Mutating a minibinder against a probable transcriptional activator

The starting design is a 71-residue helical minibinder that rests its first two helices against strands and loops of its target, a probable transcriptional activator.

Starting design: MSEAQREWNRLFNRYASKLFGSPALRALAELERRYFEDPSSVDEEEWRRLLEKFKAEVKELEEEEARARRR

Target: MDVARSEFFETGTPVACTSCQARHGVVCGALSKGQLRELNRHSLRRKIEAGCEIIAQGSESSFYSNIMRGVMKLCKVMPDGRQQIVGLQFAPDFVGRPFVRESTLSAEAATDSEICVFPRNLLDRMISETPELQRSLHDQALKELDAAREWMLTLGRRTAEEKVASLLHLIATHAEPQTATSTAFDLPLSRAEIADFLGLTIETVSRQMTRLRKIGVIRIENFRHIIVPDMDELERMISA

Predicted complex (target, then binder):
């Protein structure tokens, strides 16, 4: 493909951004075409391997990122070295903490991922200049707070089966367009990580996965490939 | 290439913000993309050479910062 043609084929939108899954996400969706061009000029794309940490707890992050593909685990590390998964972020989420210099969490790729990385100072300036970007970031923070409160309910009141179904539903809703009645995805977490996230034993997670499979709510292929034939049925497992 | 990738990631996370315009940094990111698309397309020697070039820039930055602190 002709590089010169690809730069200006679109109506002012960088060609690399027209195919980007985060183009209409929290950050890039709130920018003017001129701002998007400026951000792209100073951005850098990385492909990162599962297990690679992109934010260390306690460090001062000097960049922000958008997840273009893949899943990030958010972890809290205790002083004695114990870790707890406290959340997941999916494409096209924004990863970063505007207004906070030191990260209180670590972020690690749960799957092979692709991210778009950009300088903190550039985006901080765009935030100060762009009310729509300020609103967009605020809305993401509120959605993350709502999700955290929902997980408090899940951990405190739901049965083991409801907990496992809740996690599968969360992942499934980020794997397919909202109009799909069935979906398929690869689990981004091991059975041990699922157990850790849900406060269950590995044995309990395995039993609940097997039960959901036996009653037809999910199908499991190659250990980690999950097929959900009817998303409404999965949702009913968590709405009881 | 797993060890080189780990070293690249550590250096990126710690120093990329201060060296974002570095040609070595950007070349390493492109080499990383090539590796993910086709691992056989990546020359181990080129990877090591670019890492050493970026490390030299990091050393220069650290020395500059050390001089600034003595003021």
């Amino acid at each position: 493909m002709d590089v010169a043609r690809s730069e200006f084929f679109e109506t002012g939108t960088p060609v690399a951004c027209t195919s980007c899954q985060a183009r209409h996400g929290v950050v890039c969706g709130a920018l003017s075409k001129g701002q998007l061009r400026e951000l792209n000029r100073h951005s850098l794309r990385r492909k990162i391997e599962a297990g690679c940490e992109i934010i260390a707890q306690g460090s001062e992050s000097s960049f922000y990122s958008n997840i273009m593909r893949g899943v990030m685990k958010l972890c809290k590390v205790m002083p004695d070295g114990r870790q707890q998964i406290v959340g997941l972020q999916f494409a096209p989420d924004f990863v970063g903490r505007p207004f906070v210099r030191e990260s209180t969490l670590s972020a690690e790729a749960a799957t092979d991922s692709e991210i778009c990385v950009f300088p903190r100072n550039l985006l901080d300036r765009m935030i100060s200049e762009t009310p729509e970007l300020q609103r967009s970031l605020h809305d993401q923070a509120l959605k993350e707070l709502d999700a955290a409160r929902e997980w408090m309910l899940t951990l405190g009141r739901r049965t083991a089966e409801e907990k496992v179904a809740s996690l599968l539903h969360l992942i499934a809703t980020h794997a397919e367009p909202q109009t799909a009645t069935s979906t398929a995805f690869d689990l981004p977490l091991s059975r041990a990580e699922i157990a850790d996230f849900l406060g269950l034993t590995i044995e309990t997670v395995s039993r609940q996965m097997t039960r959901l499979r036996k009653i037809g709510v999910i199908r499991i292929e190659n250990f980690r490939h999950i097929i959900v034939p009817d998303m409404d049925e999965l949702e009913r497992m968590i709405s009881a | 290439m797993s060890e080189a990738q780990r070293e690249w990631n550590r250096l990126f996370n710690r120093y990329a913000s201060k060296l974002f315009g570095s040609p070595a940094l950007r070349a390493l990111a492109e080499l990383e993309r090539r590796y993910f698309e086709d691992p056989s397309s990546v020359d181990e020697e080129e990877w090591r050479r670019l890492l050493e070039k970026f490390k030299a820039e990091v050393k220069e930055l650290e020395e500059e910062e050390a001089r600034a602190r003595r003021r």

On the binder's first helix, Phe12 lies against target Leu44, Arg46, Phe63 and Val117, while Asn9, Asn13 and Ser17 supply hydrogen bonds. Phe20, in the following loop, covers target Leu44 and Val117 through Pro119. The second helix runs from target Leu44 past Lys47 to Glu49. Nothing here is measured: every structure and outcome is a computer prediction. All mutations are in the binder.

Do Arg26Ser, Leu31Ser and Phe36Tyr strengthen binding? No, predicted binding gets much weaker. All lie on the second helix. Arg26 originally hydrogen-bonds to the backbone of target Ser43 and touches Leu44, Phe36 covers target Lys47 through Glu49 and Asp112, and Leu31 makes no lasting contact. The mutant cannot be placed reliably, so the responsible change is unknown.

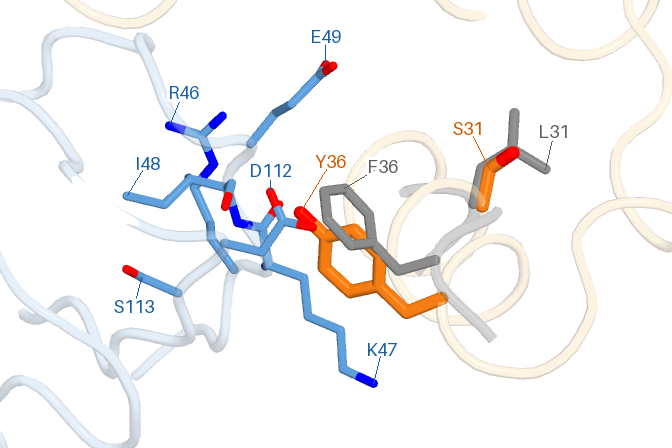
Phe36Tyr and Leu31Ser are overlaid on the earlier pose with target Lys47, Ile48, Glu49 and Asp112, showing old side chains gray, new ones orange and target residues blue. These views use one predicted model apiece and draw its polar contacts as dashes; the discussion ignores those that don't recur across predictions.

Do Phe12Tyr and Glu32Leu reduce affinity? Yes, modelled affinity falls sharply, and the mutant has no convincing placement. Tyrosine brings a hydroxyl to Phe12's largely nonpolar patch, while leucine cannot keep the second helix's salt bridge to target Arg46. Either could be costly.

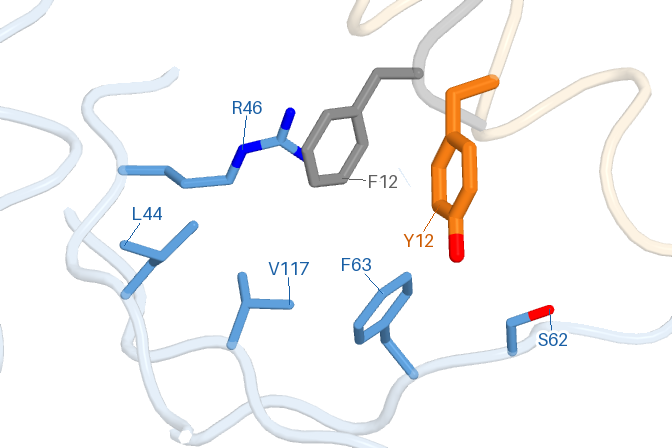
Phe12Tyr is shown with target Leu44, Arg46, Phe63 and Val117.

Should I expect Asn13Met and Ser17Gly to leave binding intact, or change it? Change it, much for the better, in the prediction. On the first helix, Met13 trades asparagine's hydrogen bond to the backbone of target Glu53 for packing against that residue, and still touches Ile54. Gly17 hydrogen-bonds to target Ser62 through its backbone, replacing serine's contacts. Binder Trp8 also gains contact with target Arg46, and binder Met1 with target Glu49. Nonpolar packing and a closer approach may both help, though their shares cannot be separated. This mutant becomes the incumbent, the best design so far and the base for further mutations.

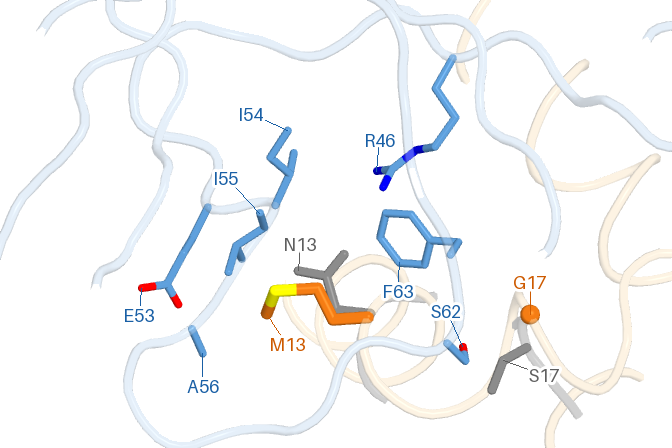
Asn13Met and Ser17Gly are shown with target Glu53, Ile54 and Ser62.

Do Phe12Trp and Met13Tyr strengthen binding? No, computed binding is far weaker, with no dependable arrangement of the partners. Enlarging these neighbouring side chains may crowd the surface around target Leu44 and Ile54, where phenylalanine and methionine fit.

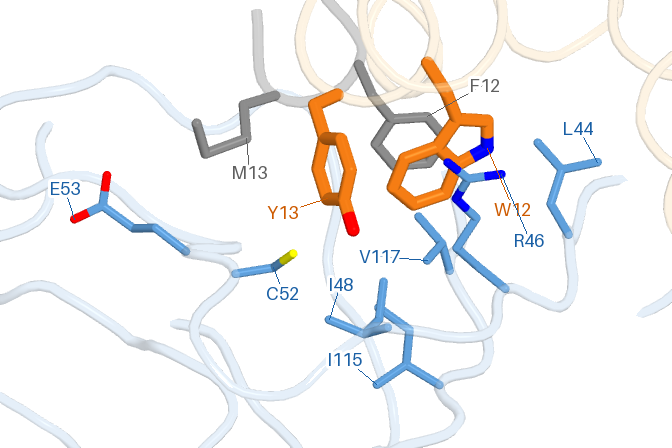
Phe12Trp and Met13Tyr appear with target Leu44, Arg46, Glu53 and Val117.

Does Met1Trp reduce affinity? No, predicted affinity seems steady. The binder's first residue loses its backbone hydrogen bond to target Glu49, tryptophan finds no stable partner, and binder Trp8 leaves target Arg46. Those contacts appear dispensable. The incumbent keeps Met1.

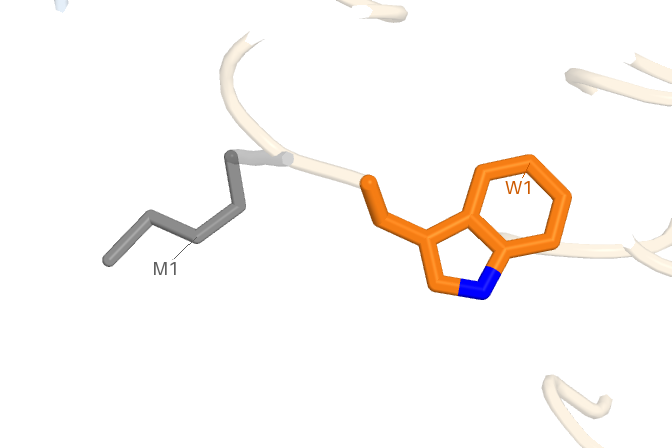
Met1Trp is shown with the old binder overlaid on the new pose and no target residue near enough to draw.

Should I expect Arg33Glu to preserve binding, or change it? Preserve it, according to the model. This second-helix position still lies against target Lys47 and now forms a salt bridge with it. The cost of pulling water away from the charges may offset their attraction. The mutation is not kept.

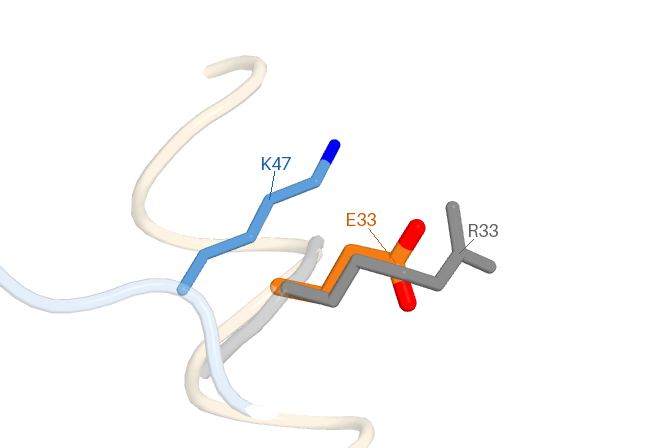
Arg33Glu is shown beside target Lys47.

Do Asn9Tyr, Arg26Ile and Phe36Glu strengthen binding? No, it is predicted to weaken greatly. In the incumbent, Asn9 hydrogen-bonds to target Arg46 and the Glu53 backbone, bonds that a bulky tyrosine is unlikely to reproduce. Isoleucine's side chain cannot bond to target Ser43, and glutamate puts negative charge near target Glu49. Without a trustworthy mutant complex, these remain possibilities.

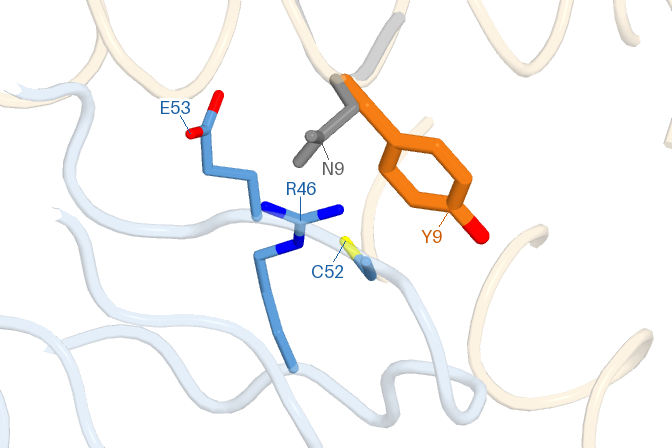
Asn9Tyr is overlaid on the earlier pose beside target Arg46, Cys52 and Glu53.

Do Phe12Ile and Arg33Trp reduce affinity? Yes, computed affinity drops steeply. Ile12 retains target Leu44 and Arg46 but no longer reaches Phe63 or Val117. Trp33 keeps target Lys47, adds Arg45, Arg46 and Glu114, and hydrogen-bonds to the Arg45 backbone. Plausibly, this wider contact with charged residues cannot repay the lost nonpolar packing, although tryptophan may do harm itself.

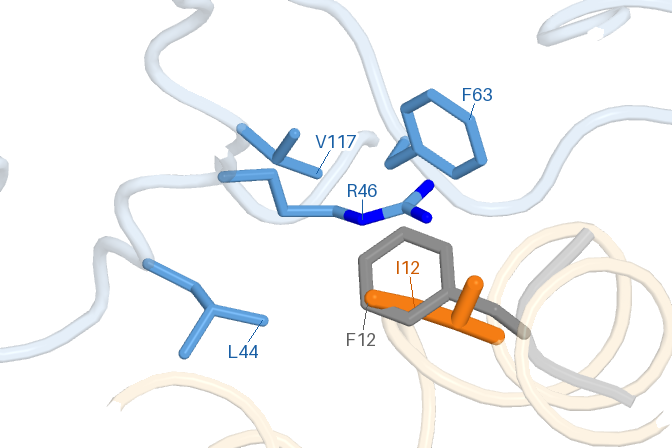
Phe12Ile is shown with target Leu44, Arg46, Phe63 and Val117.

Should I expect Met13Asn and Phe36Tyr to leave binding intact, or change it? Change it, for the worse, by prediction. Asn13 recovers its hydrogen bond to the target Glu53 backbone and touches Ile54 and Phe63, but gives up packing against Glu53. Tyr36 keeps target Lys47 and reaches Asp112 while losing Ile48 and Glu49. The contacts of binder Met1 and Trp8 also disappear. This fits a preference for less polar side chains at both mutated sites, without isolating either.

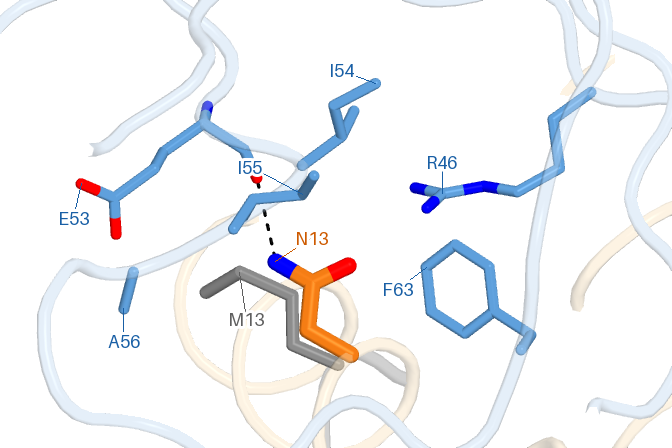
Met13Asn appears with target Glu53, Ile54 and Phe63.

Does Leu25Trp strengthen binding? No, modelled binding gets much weaker, and the binder finds no clear seat. Leu25, early in the second helix, rests against target Leu44. This single mutation suggests that the snug contact between leucines leaves too little room for tryptophan.

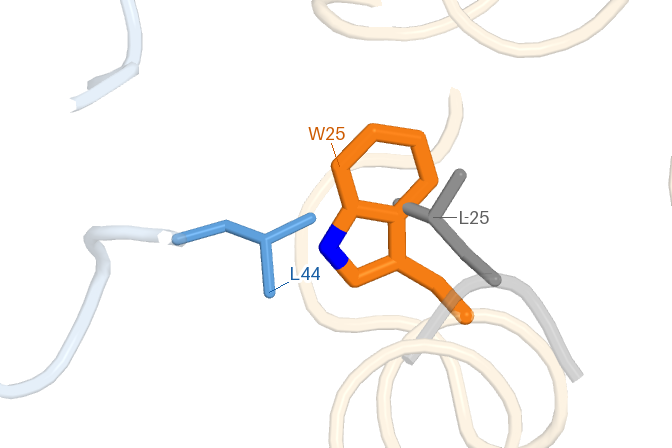
Leu25Trp is shown beside target Leu44.

Do Phe12Tyr, Glu32Ile and Arg33Asp reduce affinity? Yes, expected affinity decreases greatly, and the mutant's placement is uncertain. Once again a hydroxyl at binder position 12 accompanies removal of the salt bridge to target Arg46, so the two effects remain entangled. Aspartate near target Lys47 adds another unknown, though glutamate is tolerated there.

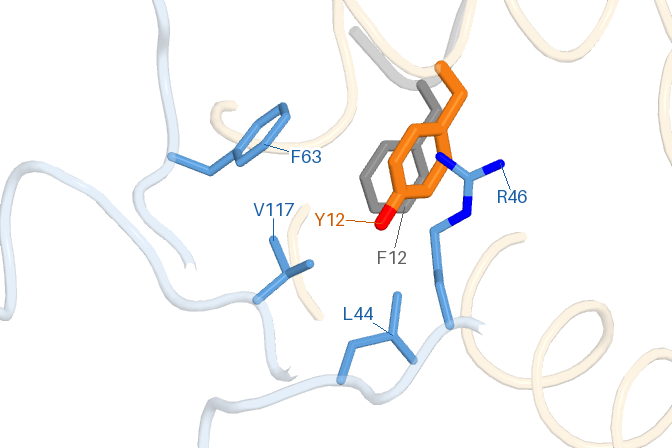
Phe12Tyr is overlaid on the earlier pose among target Leu44, Arg46, Phe63 and Val117.

Should I expect Phe36Met to leave binding intact, or change it? Change it, for the better, in the model. Met36 keeps the ring's contacts with target Lys47, Ile48 and Glu49 and adds Asp112, which the incumbent's Phe36 does not reach. A flexible side chain may follow this junction of strand and loop more closely. Binder Met1 loses its hydrogen bond, again apparently at little cost. This mutant becomes the incumbent.

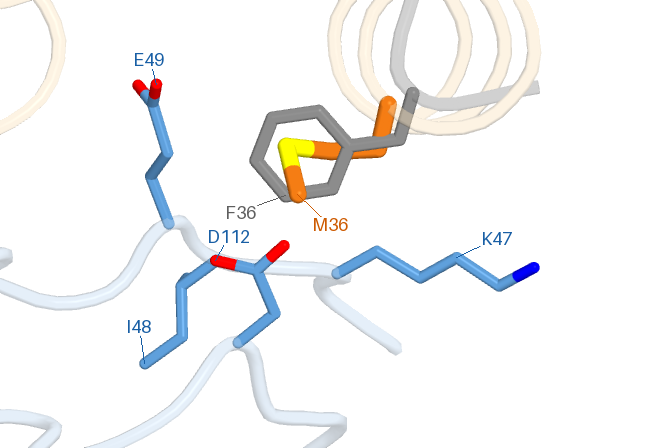
Phe36Met is shown with target Lys47, Ile48, Glu49 and Asp112.

Do Phe12Asp, Phe20Leu and Met36Trp strengthen binding? No, predicted binding is far weaker, and no credible complex emerges. Putting a charge into Phe12's mostly nonpolar site is a likely penalty. However, leucine also shortens the loop's reach toward target His42 and Pro119, and tryptophan adds rigid bulk near target Ile48.

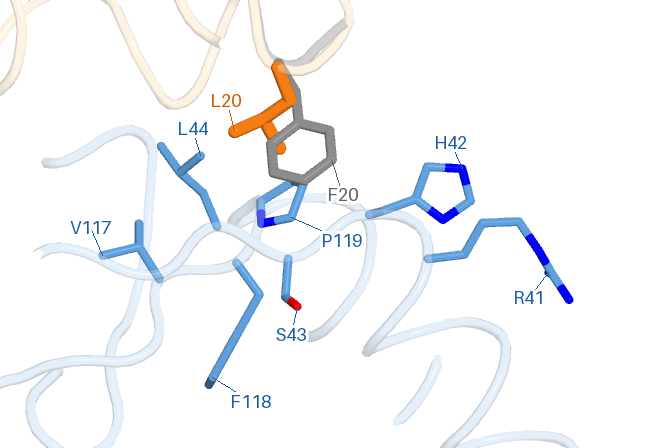
Phe20Leu is overlaid on the earlier pose with target His42, Ser43, Leu44 and Pro119.

Do Phe20Met, Arg33Gln and Arg71Gln reduce affinity? No, computed affinity increases. Met20 keeps target His42 and Pro119 and exchanges Ser43 and Leu44 for Val117 and Phe118. Gln33 still touches target Lys47, without arginine's like charge beside it, but loses a salt bridge to target Glu114. Terminal position 71 has no lasting contact in either form. Elsewhere, binder Arg14 gains a backbone hydrogen bond to target Ser62, while binder Asn9 and Glu32 lose packing against target Cys52 and Lys47, respectively. A better loop fit is plausible, especially as Arg33Glu alone changes little, but no mutation is isolated. All three enter the incumbent.

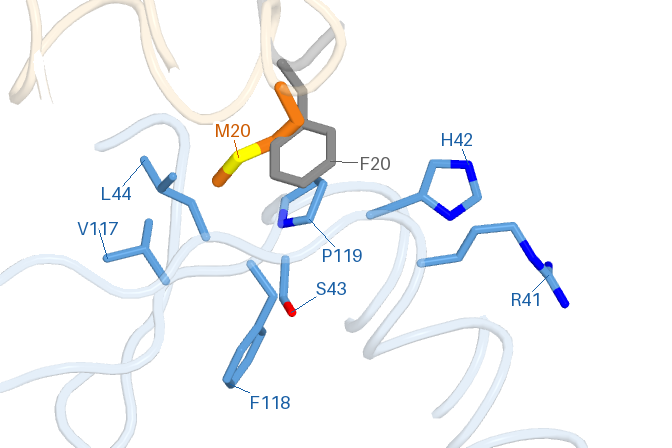
Phe20Met appears with target His42, Val117, Phe118 and Pro119.

Should I expect Met13Trp, Gly17Tyr and Tyr35His to preserve binding, or change it? Change it, much for the worse, in the prediction. Trp13 keeps target Ile54 but leaves Glu53 and Ile55 for Phe63, Ile115 and Val117. Tyr17 lies against target Ser62 and Phe63, and the backbone hydrogen bonds from binder positions 14 and 17 vanish. Binder Met20 shifts from target Val117 and Phe118 to Ser43 and Phe63. On the second helix, His35 loses only a glancing contact with target Glu49. The added bulk probably unsettles the first helix and loop. The incumbent stays.

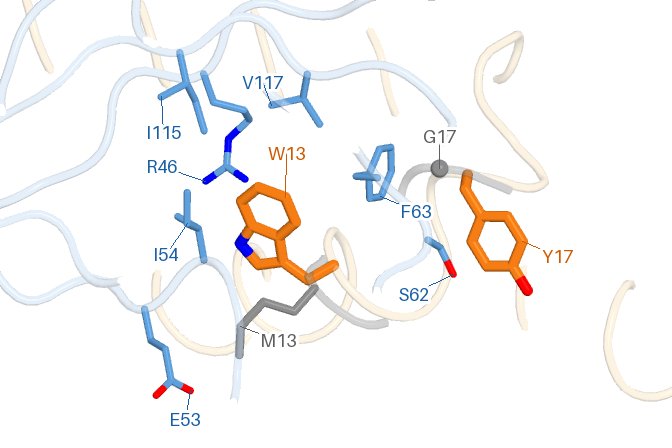
Met13Trp and Gly17Tyr are shown with target Ile54, Ser62, Phe63, Ile115 and Val117.

The best design overall carries Asn13Met, Ser17Gly, Phe20Met, Arg33Gln, Phe36Met and Arg71Gln. Its interface is modelled with confidence, and its predicted binding is far better than the starting design's.

Final design: MSEAQREWNRLFMRYAGKLMGSPALRALAELEQRYMEDPSSVDEEEWRRLLEKFKAEVKELEEEEARARRQ

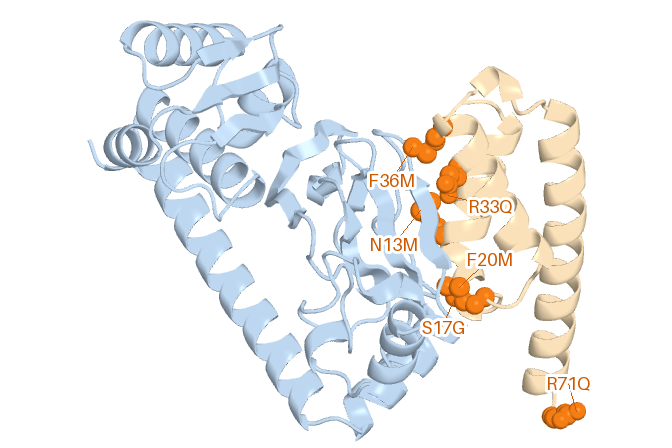
The final complex shows the target in pale blue and the binder in pale orange, with side chains that differ from the start as orange spheres.

For this target, the predictions favor a nonpolar centre, with binder Phe12 against target Leu44, Phe63 and Val117, and binder Leu25 and Ala29 also meeting Leu44. Around it they favor flexible methionines at binder positions 13, 20 and 36, facing target Ile54, Pro119 and Ile48, respectively, though only Met36 is tested alone. Glycine at binder position 17 suits the close approach to target Ser62.

The favored designs retain binder Asn9 and Glu32 as polar partners for target Arg46, and binder Arg26 for the target Ser43 backbone. Neutral glutamine serves at binder position 33, where a salt bridge to target Lys47 brings no evident gain. The predictions argue against tryptophan at binder position 25 and, on the less direct evidence of combined mutations, against replacing Phe12, removing those polar partners, or putting large aromatic rings at positions 13 and 17.